# A minibinder for 2-amino-4-hydroxy-6-hydroxymethyldihydropteridine pyrophosphokinase

The binder covers a surface made mostly of loops in the C-terminal half of this folate-pathway enzyme. Charged side chains lie there alongside prolines, histidines and aliphatic residues.

Target sequence: MILIALGANLPGQDGSAPRATCEAAARALDNIPGLRLVALSRWWSTAPEPPLPGAPWYVNGVARCEGDVAPEVLLAALQALENAAGRVRPYPNAPRTLDLDIIAMGETVREAPDPILPHPRAHLRRFVLQPLAEVAPGWVHPVLGKSVQDLLVTLPPAAMEPF

Starting binder: QPSFRDRIIALLRERVRHMAPNDKEAKAVIRELARIRRLLGLSDAEAREIRRAFYEFRAEARQ

All structures and binding outcomes here are computed, not measured. The binder has 63 residues, so any residue numbered above that is the target's. It faces the target with its second and third helices and the loop leading into helix 2. Each variant is built on and compared with the parent, the best design up to that point.

## Helices 2 and 3

The predicted effect of Y55→R is that binding gets much weaker. In the parent, this helix 3 tyrosine lies among the target's P118, P120, H123, H141, V143 and L144, and hydrogen-bonds to the P118 backbone. The variant has no reliable placement on the target, probably because a flexible, charged chain is a poor substitute for a ring in this largely nonpolar pocket.

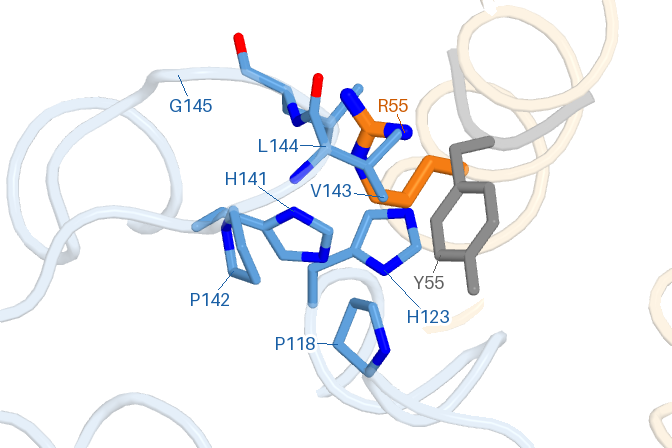
Y55→R laid onto the parent's pose near P118, H123, H141, V143 and L144, with the old side chain gray, the new one orange and target residues blue. Dashes in these pictures mark polar contacts in a single prediction; some don't hold up in repeat predictions, and the text doesn't count them.

In comparison to the parent, the binder carrying I30→Q, R52→D and Y55→L shows a large predicted loss of affinity. It finds no convincing docked position. The edits disturb I30 against the target's E111, I116 and P120, R52 at the V143 and L144 backbone, and the tyrosine pocket, so no one edit can be blamed.

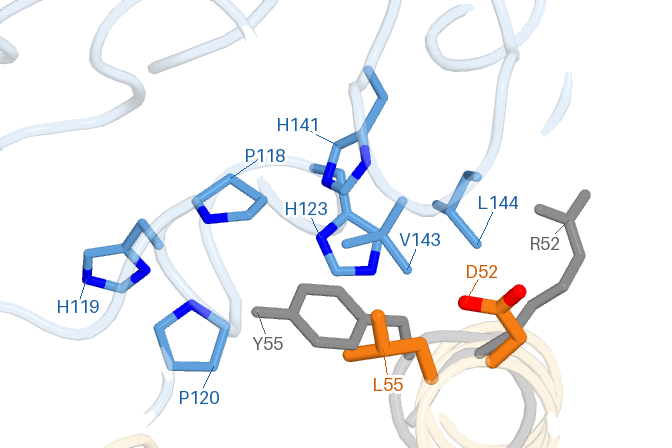
Y55→L and R52→D laid onto the parent's pose, near target P118, H123, V143 and L144.

The predicted affinity conferred by A34→G exceeds that of the parent. In helix 2, alanine rests against the target's E111, which glycine only grazes. The binder's R51 meanwhile trades its E111 salt bridge and V109 contact for hydrogen bonds to the R110 and L117 backbone. Removing the methyl may let the helices settle differently. G34 is carried forward.

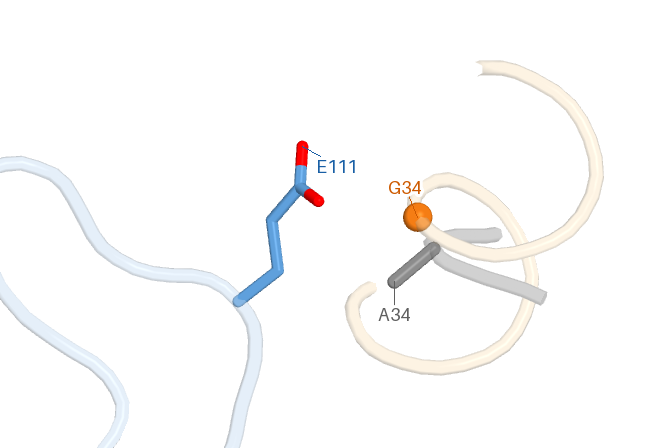
A34→G beside target E111.

For the variant with I30→V, R58→Q and A59→L, we'd expect binding to be much stronger than the parent's. V30 keeps E111 and I116 but loses P120. Q58 removes a positive charge near the target's R121 and adds a hydrogen bond to H123. Where A59 hardly reaches L124, leucine meets H123, L124, L144, K146 and L151. Both nonpolar burial and reduced repulsion could contribute, and all three edits pass into the parent.

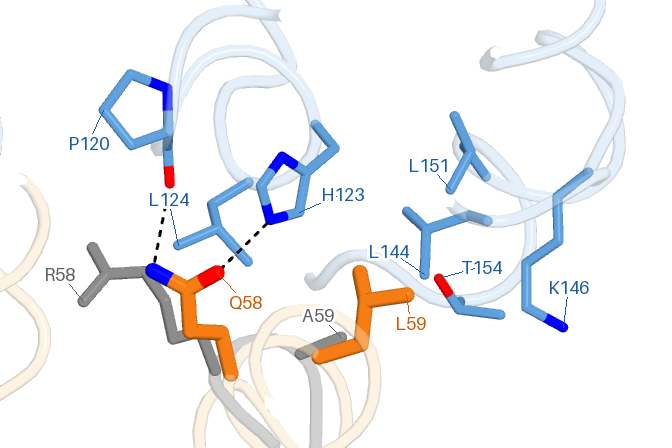
R58→Q and A59→L among target P120, H123, L124, L144, K146 and L151.

## Position 23 and the opposite helix

From what the model says, combining D23→A, K27→R and Q58→Y likely diminishes binding sharply. In the parent, D23 forms salt bridges with the target's R121 and R125, K27 leans on I116, and Q58 hydrogen-bonds to H123 and the P120 backbone. Lost polar bonds and added bulk are both possible causes, but the variant's placement is too uncertain to tell.

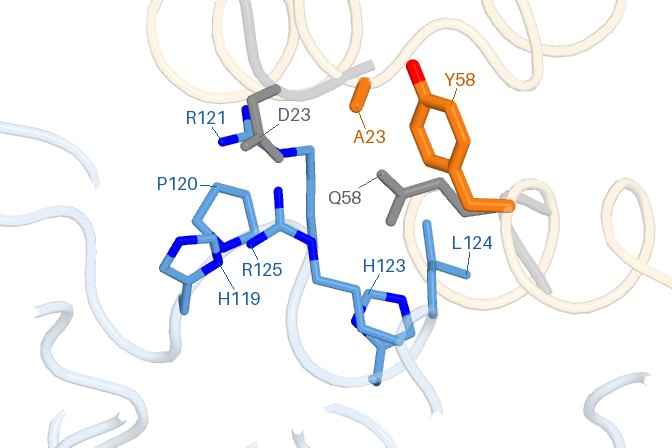
Q58→Y and D23→A near target P120, R121, H123, L124 and R125.

In the D23→Y variant, the modelled bond with the target is about as strong as in the parent. Tyrosine gives up the salt bridges and only brushes R121. Elsewhere, the binder's R48 gains a hydrogen bond to the E107 backbone and its R31 leaves I116. The contacts do not clearly explain the even result, and the parent keeps D23.

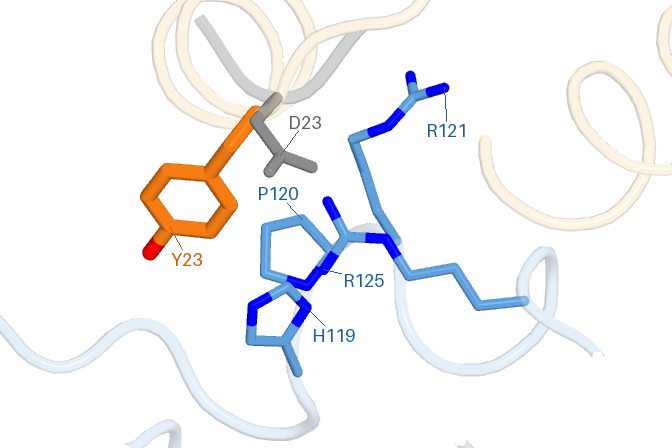
D23→Y beside target H119, P120, R121 and R125.

The expected effect of R51→D is a large drop in binding. The parent's helix 3 arginine donates hydrogen bonds to the R110 and L117 backbone and lies against V143. Aspartate is short and brings a negative charge toward the target's E111, which may be why no dependable complex emerges.

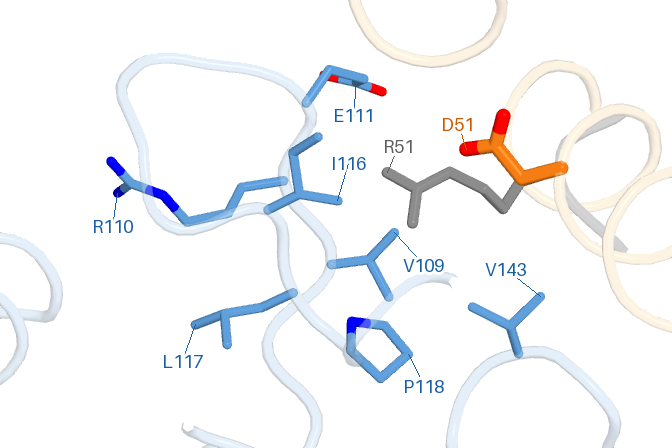
R51→D laid onto the parent's pose, near target R110, E111, L117 and V143.

## Contacts around the target's 111–125 stretch

Compared with the parent, the binder carrying R31→W, G34→A and Y55→S shows a steep predicted loss of affinity. Its position on the target is unresolved. Tryptophan cannot make R31's salt bridge to D114, alanine restores the methyl beside E111, and serine is too small to fill the tyrosine pocket. Their separate costs are unknown.

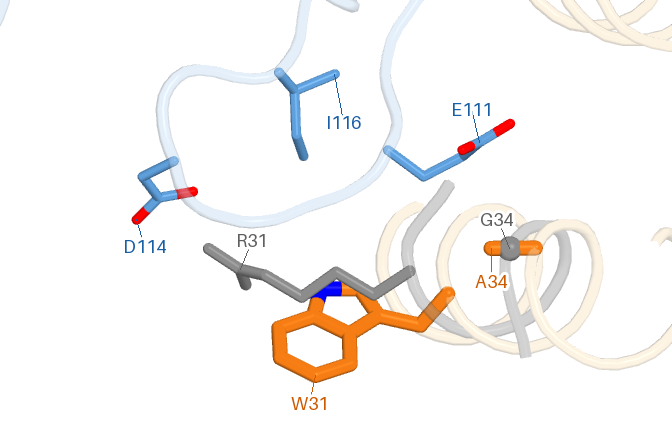
R31→W and G34→A laid onto the parent's pose, near target E111, D114 and I116.

The predicted affinity conferred by N22→A, A26→Q and E56→Y trails the parent's by a wide margin. In the parent, N22 skims the target's R121, A26 sits against P120 and R121, and E56 touches L144. Crowding at position 26 is one possible cause, though the model offers no trustworthy arrangement to confirm it.

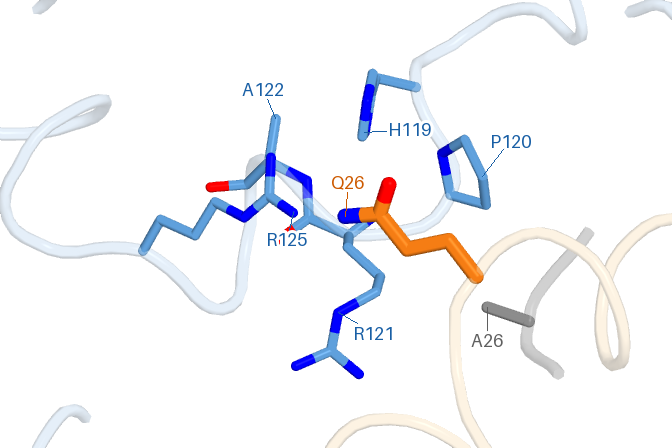
A26→Q laid onto the parent's pose, near target P120, R121 and R125.

For the variant with D23→S, G34→A and Q58→A, binding is expected to be much weaker than the parent's. It fails to dock convincingly. The edits remove the charge that pairs with R121 and R125, undo the favorable glycine edit, and delete the amide that bonds to P120 and H123. Several losses may add up.

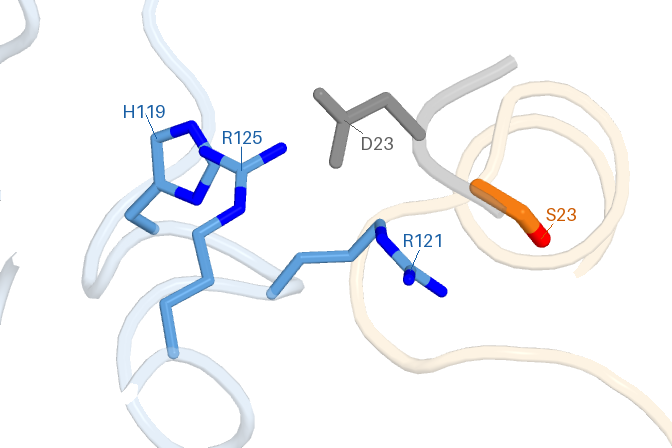
D23→S laid onto the parent's pose, near target H119, R121 and R125.

## Helix 3 and the loop before helix 2

According to the model, R51→P likely diminishes binding greatly. Proline cannot reproduce arginine's hydrogen bonds to the R110 and L117 backbone, and it lacks the backbone NH that a helix needs. The variant has no well-defined binding mode, and a distorted helix 3 is a plausible reason.

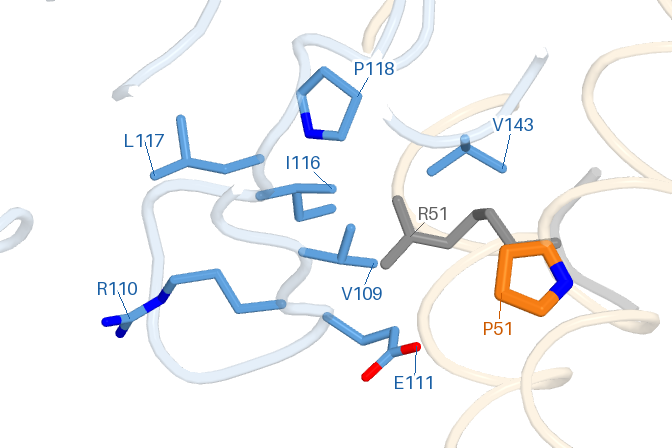
R51→P near target V109, R110, E111, L117 and V143.

In the variant with N22→W, E56→F and Q63→V, the predicted bond with the target is far weaker than in the parent. Large rings replace side chains that skim R121 and touch L144, and valine replaces the terminal glutamine that hydrogen-bonds to the T154 backbone. With no credible complex to inspect, the cause stays open.

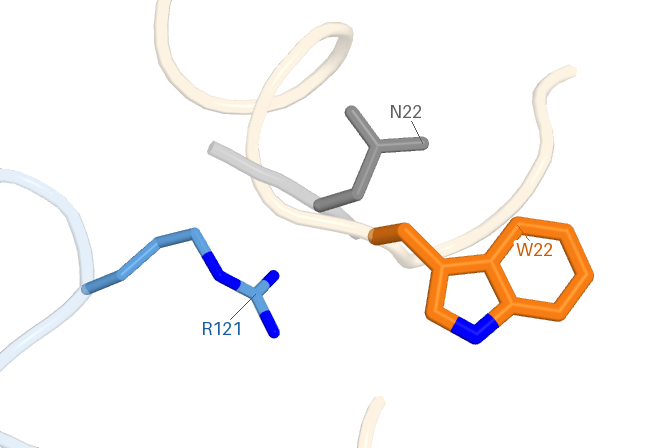
N22→W laid onto the parent's pose, beside target R121.

The predicted effect of D23→N is that binding gets weaker. Asparagine has nearly the shape of aspartate and still reaches the target's R121 and R125, but neutral hydrogen bonds replace the salt bridges. R31 also loses contact with I116. Charge may help a small side chain here, although the tyrosine result shows it is not indispensable.

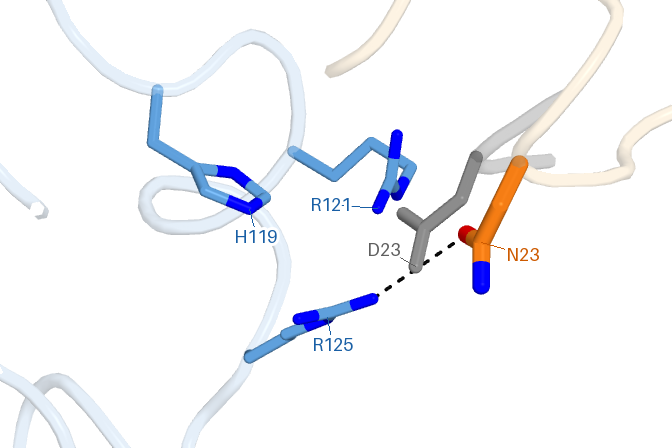
D23→N beside target H119, R121 and R125.

Relative to the parent, the binder carrying R51→L shows a predicted gain in affinity. Leucine keeps the V143 contact and drops the hydrogen bonds to the R110 and L117 backbone, while K27 regains P120 and R31 leaves I116. Those hydrogen bonds thus seem optional. Unlike aspartate or proline, leucine combines a nonpolar surface for V143 with a good fit to a helix. L51 joins the parent.

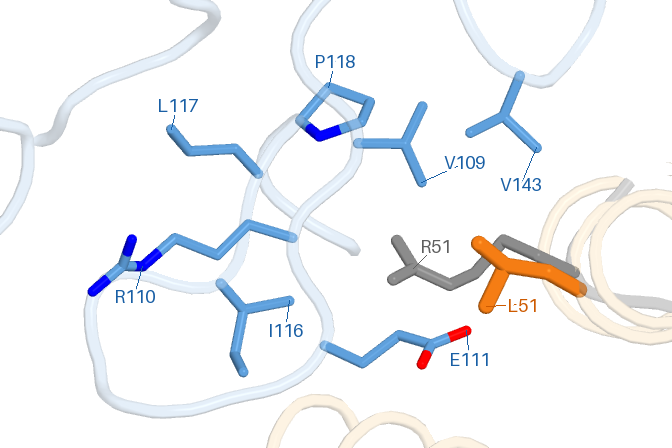
R51→L near target R110, E111, L117 and V143.

## Both sides of the interface

The predicted affinity conferred by M19→F, R52→M and Y55→T trails that of the parent. F19 only grazes the target's R121 and L124, and M52 sits more loosely on V143 and L144 than arginine does. T55 retains H123, V143 and L144 but loses P118, P120 and H141. A partly emptied pocket is a reasonable suspect, though the edit is not isolated.

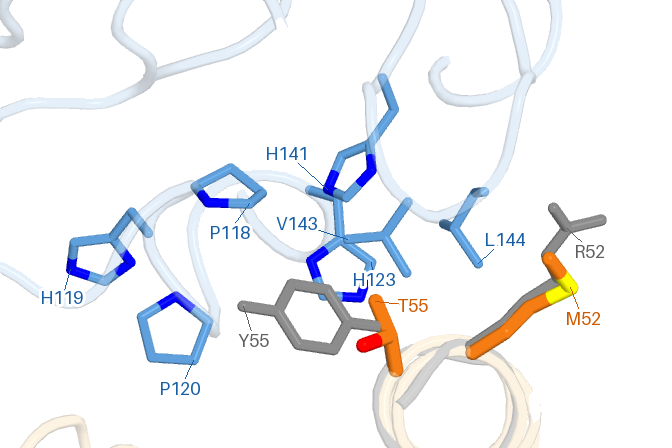
Y55→T and R52→M among target P118, P120, H123, H141, V143 and L144.

For the variant with N22→Y, R31→N and L51→W, we'd expect binding to be far weaker than the parent's. Y22 reaches L124, N31 trades the D114 salt bridge for a hydrogen bond to the A112 backbone, and W51 lies against V109 and E111 instead of V143. The binder's K27 and R38 gain salt bridges, but D23 loses its bond to H119 and its salt bridge to R121. The binder appears to shift into a poorer fit.

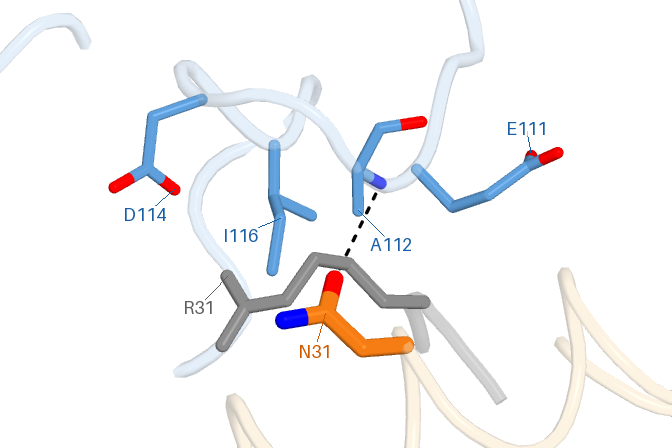
R31→N near target E111, A112, D114 and I116.

From what the model says, D23→M likely diminishes binding. In this parent, aspartate bonds to the target's H119, R121 and R125, despite the like charge of nearby D101. Methionine contacts L124 instead. A26 also loses P120, and Y55 loses its hydrogen bond to P118, suggesting that the effect spreads beyond the edited site.

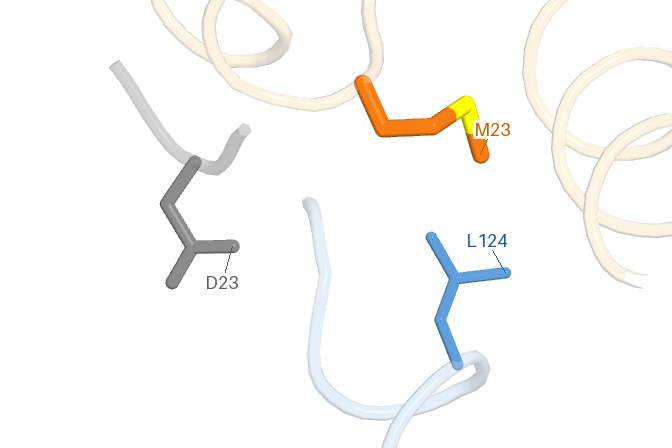
D23→M beside target L124, with the parent laid onto the variant's pose.

In the variant with L51→R, Q58→L and R62→L, the modelled bond with the target is stronger than in the parent. R51 recovers its hydrogen bonds to the R110 and L117 backbone, pairs with E111 and keeps V143. L58 lies against L124, as glutamine did. L62 gives up arginine's salt bridge to the target's E49 and its hydrogen bond to the L124 backbone, and rests on L124 and P156. Since leucine beats arginine at 51 as a lone edit, the gain may come from the new leucines or from the combination. All three edits are kept.

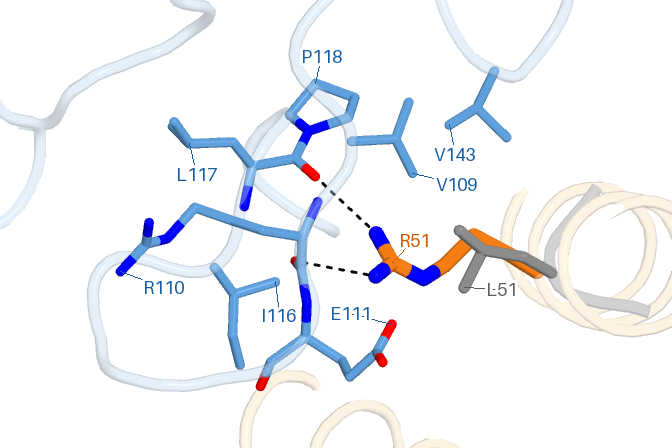
L51→R near target R110, E111, L117 and V143.

The expected effect of P21→E, D23→T and R52→K is that binding gets much weaker. In the parent, P21's backbone bonds to R121, D23 engages H119, R121 and R125, and R52 lies along V143 and L144. The variant cannot be placed reliably. A looser loop and lost salt bridges are possible causes that these edits do not separate.

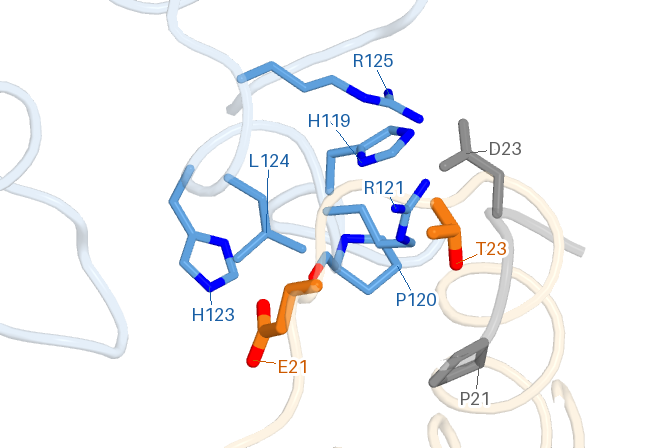
D23→T and P21→E laid onto the parent's pose, near target H119, P120, R121 and R125.

## The best design

The best design carries I30→V, A34→G, R58→L, A59→L and R62→L relative to the start. It is predicted to bind far more strongly, and its modelled interface is well defined.

Final sequence: QPSFRDRIIALLRERVRHMAPNDKEAKAVVRELGRIRRLLGLSDAEAREIRRAFYEFLLEALQ

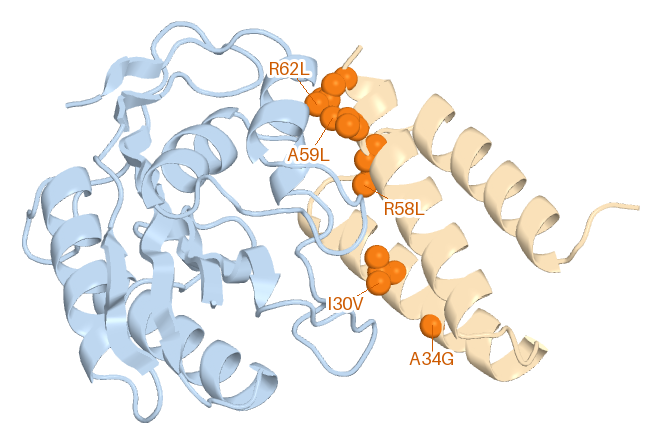
The whole final complex, with the target pale blue, the binder pale orange and side chains that differ from the start as orange spheres.

## What this target wants

The predictions favor tyrosine at binder position 55, filling the pocket lined by the target's P120, H123, H141, V143 and L144 and hydrogen-bonding to the P118 backbone. Every variant that replaces it fares worse, though only arginine is tested alone. Further along helix 3, they favor leucines at 58, 59 and 62 around the target's L124, each introduced alongside other edits.

Position 51 takes leucine or arginine, both of which reach V143. Aspartate and proline are best avoided there. Position 23 favors aspartate facing the target's R121 and R125: tyrosine is predicted to match it, while asparagine and methionine fall short.

On helix 2, the predictions favor glycine over alanine at 34, beside the target's E111. The best design also has compact A26 and V30 against the target's loop, and R31 paired with D114, although these choices are never isolated. Added bulk at 22, 26, 31 and 56 appears only in combinations predicted to bind much more weakly, so it calls for caution.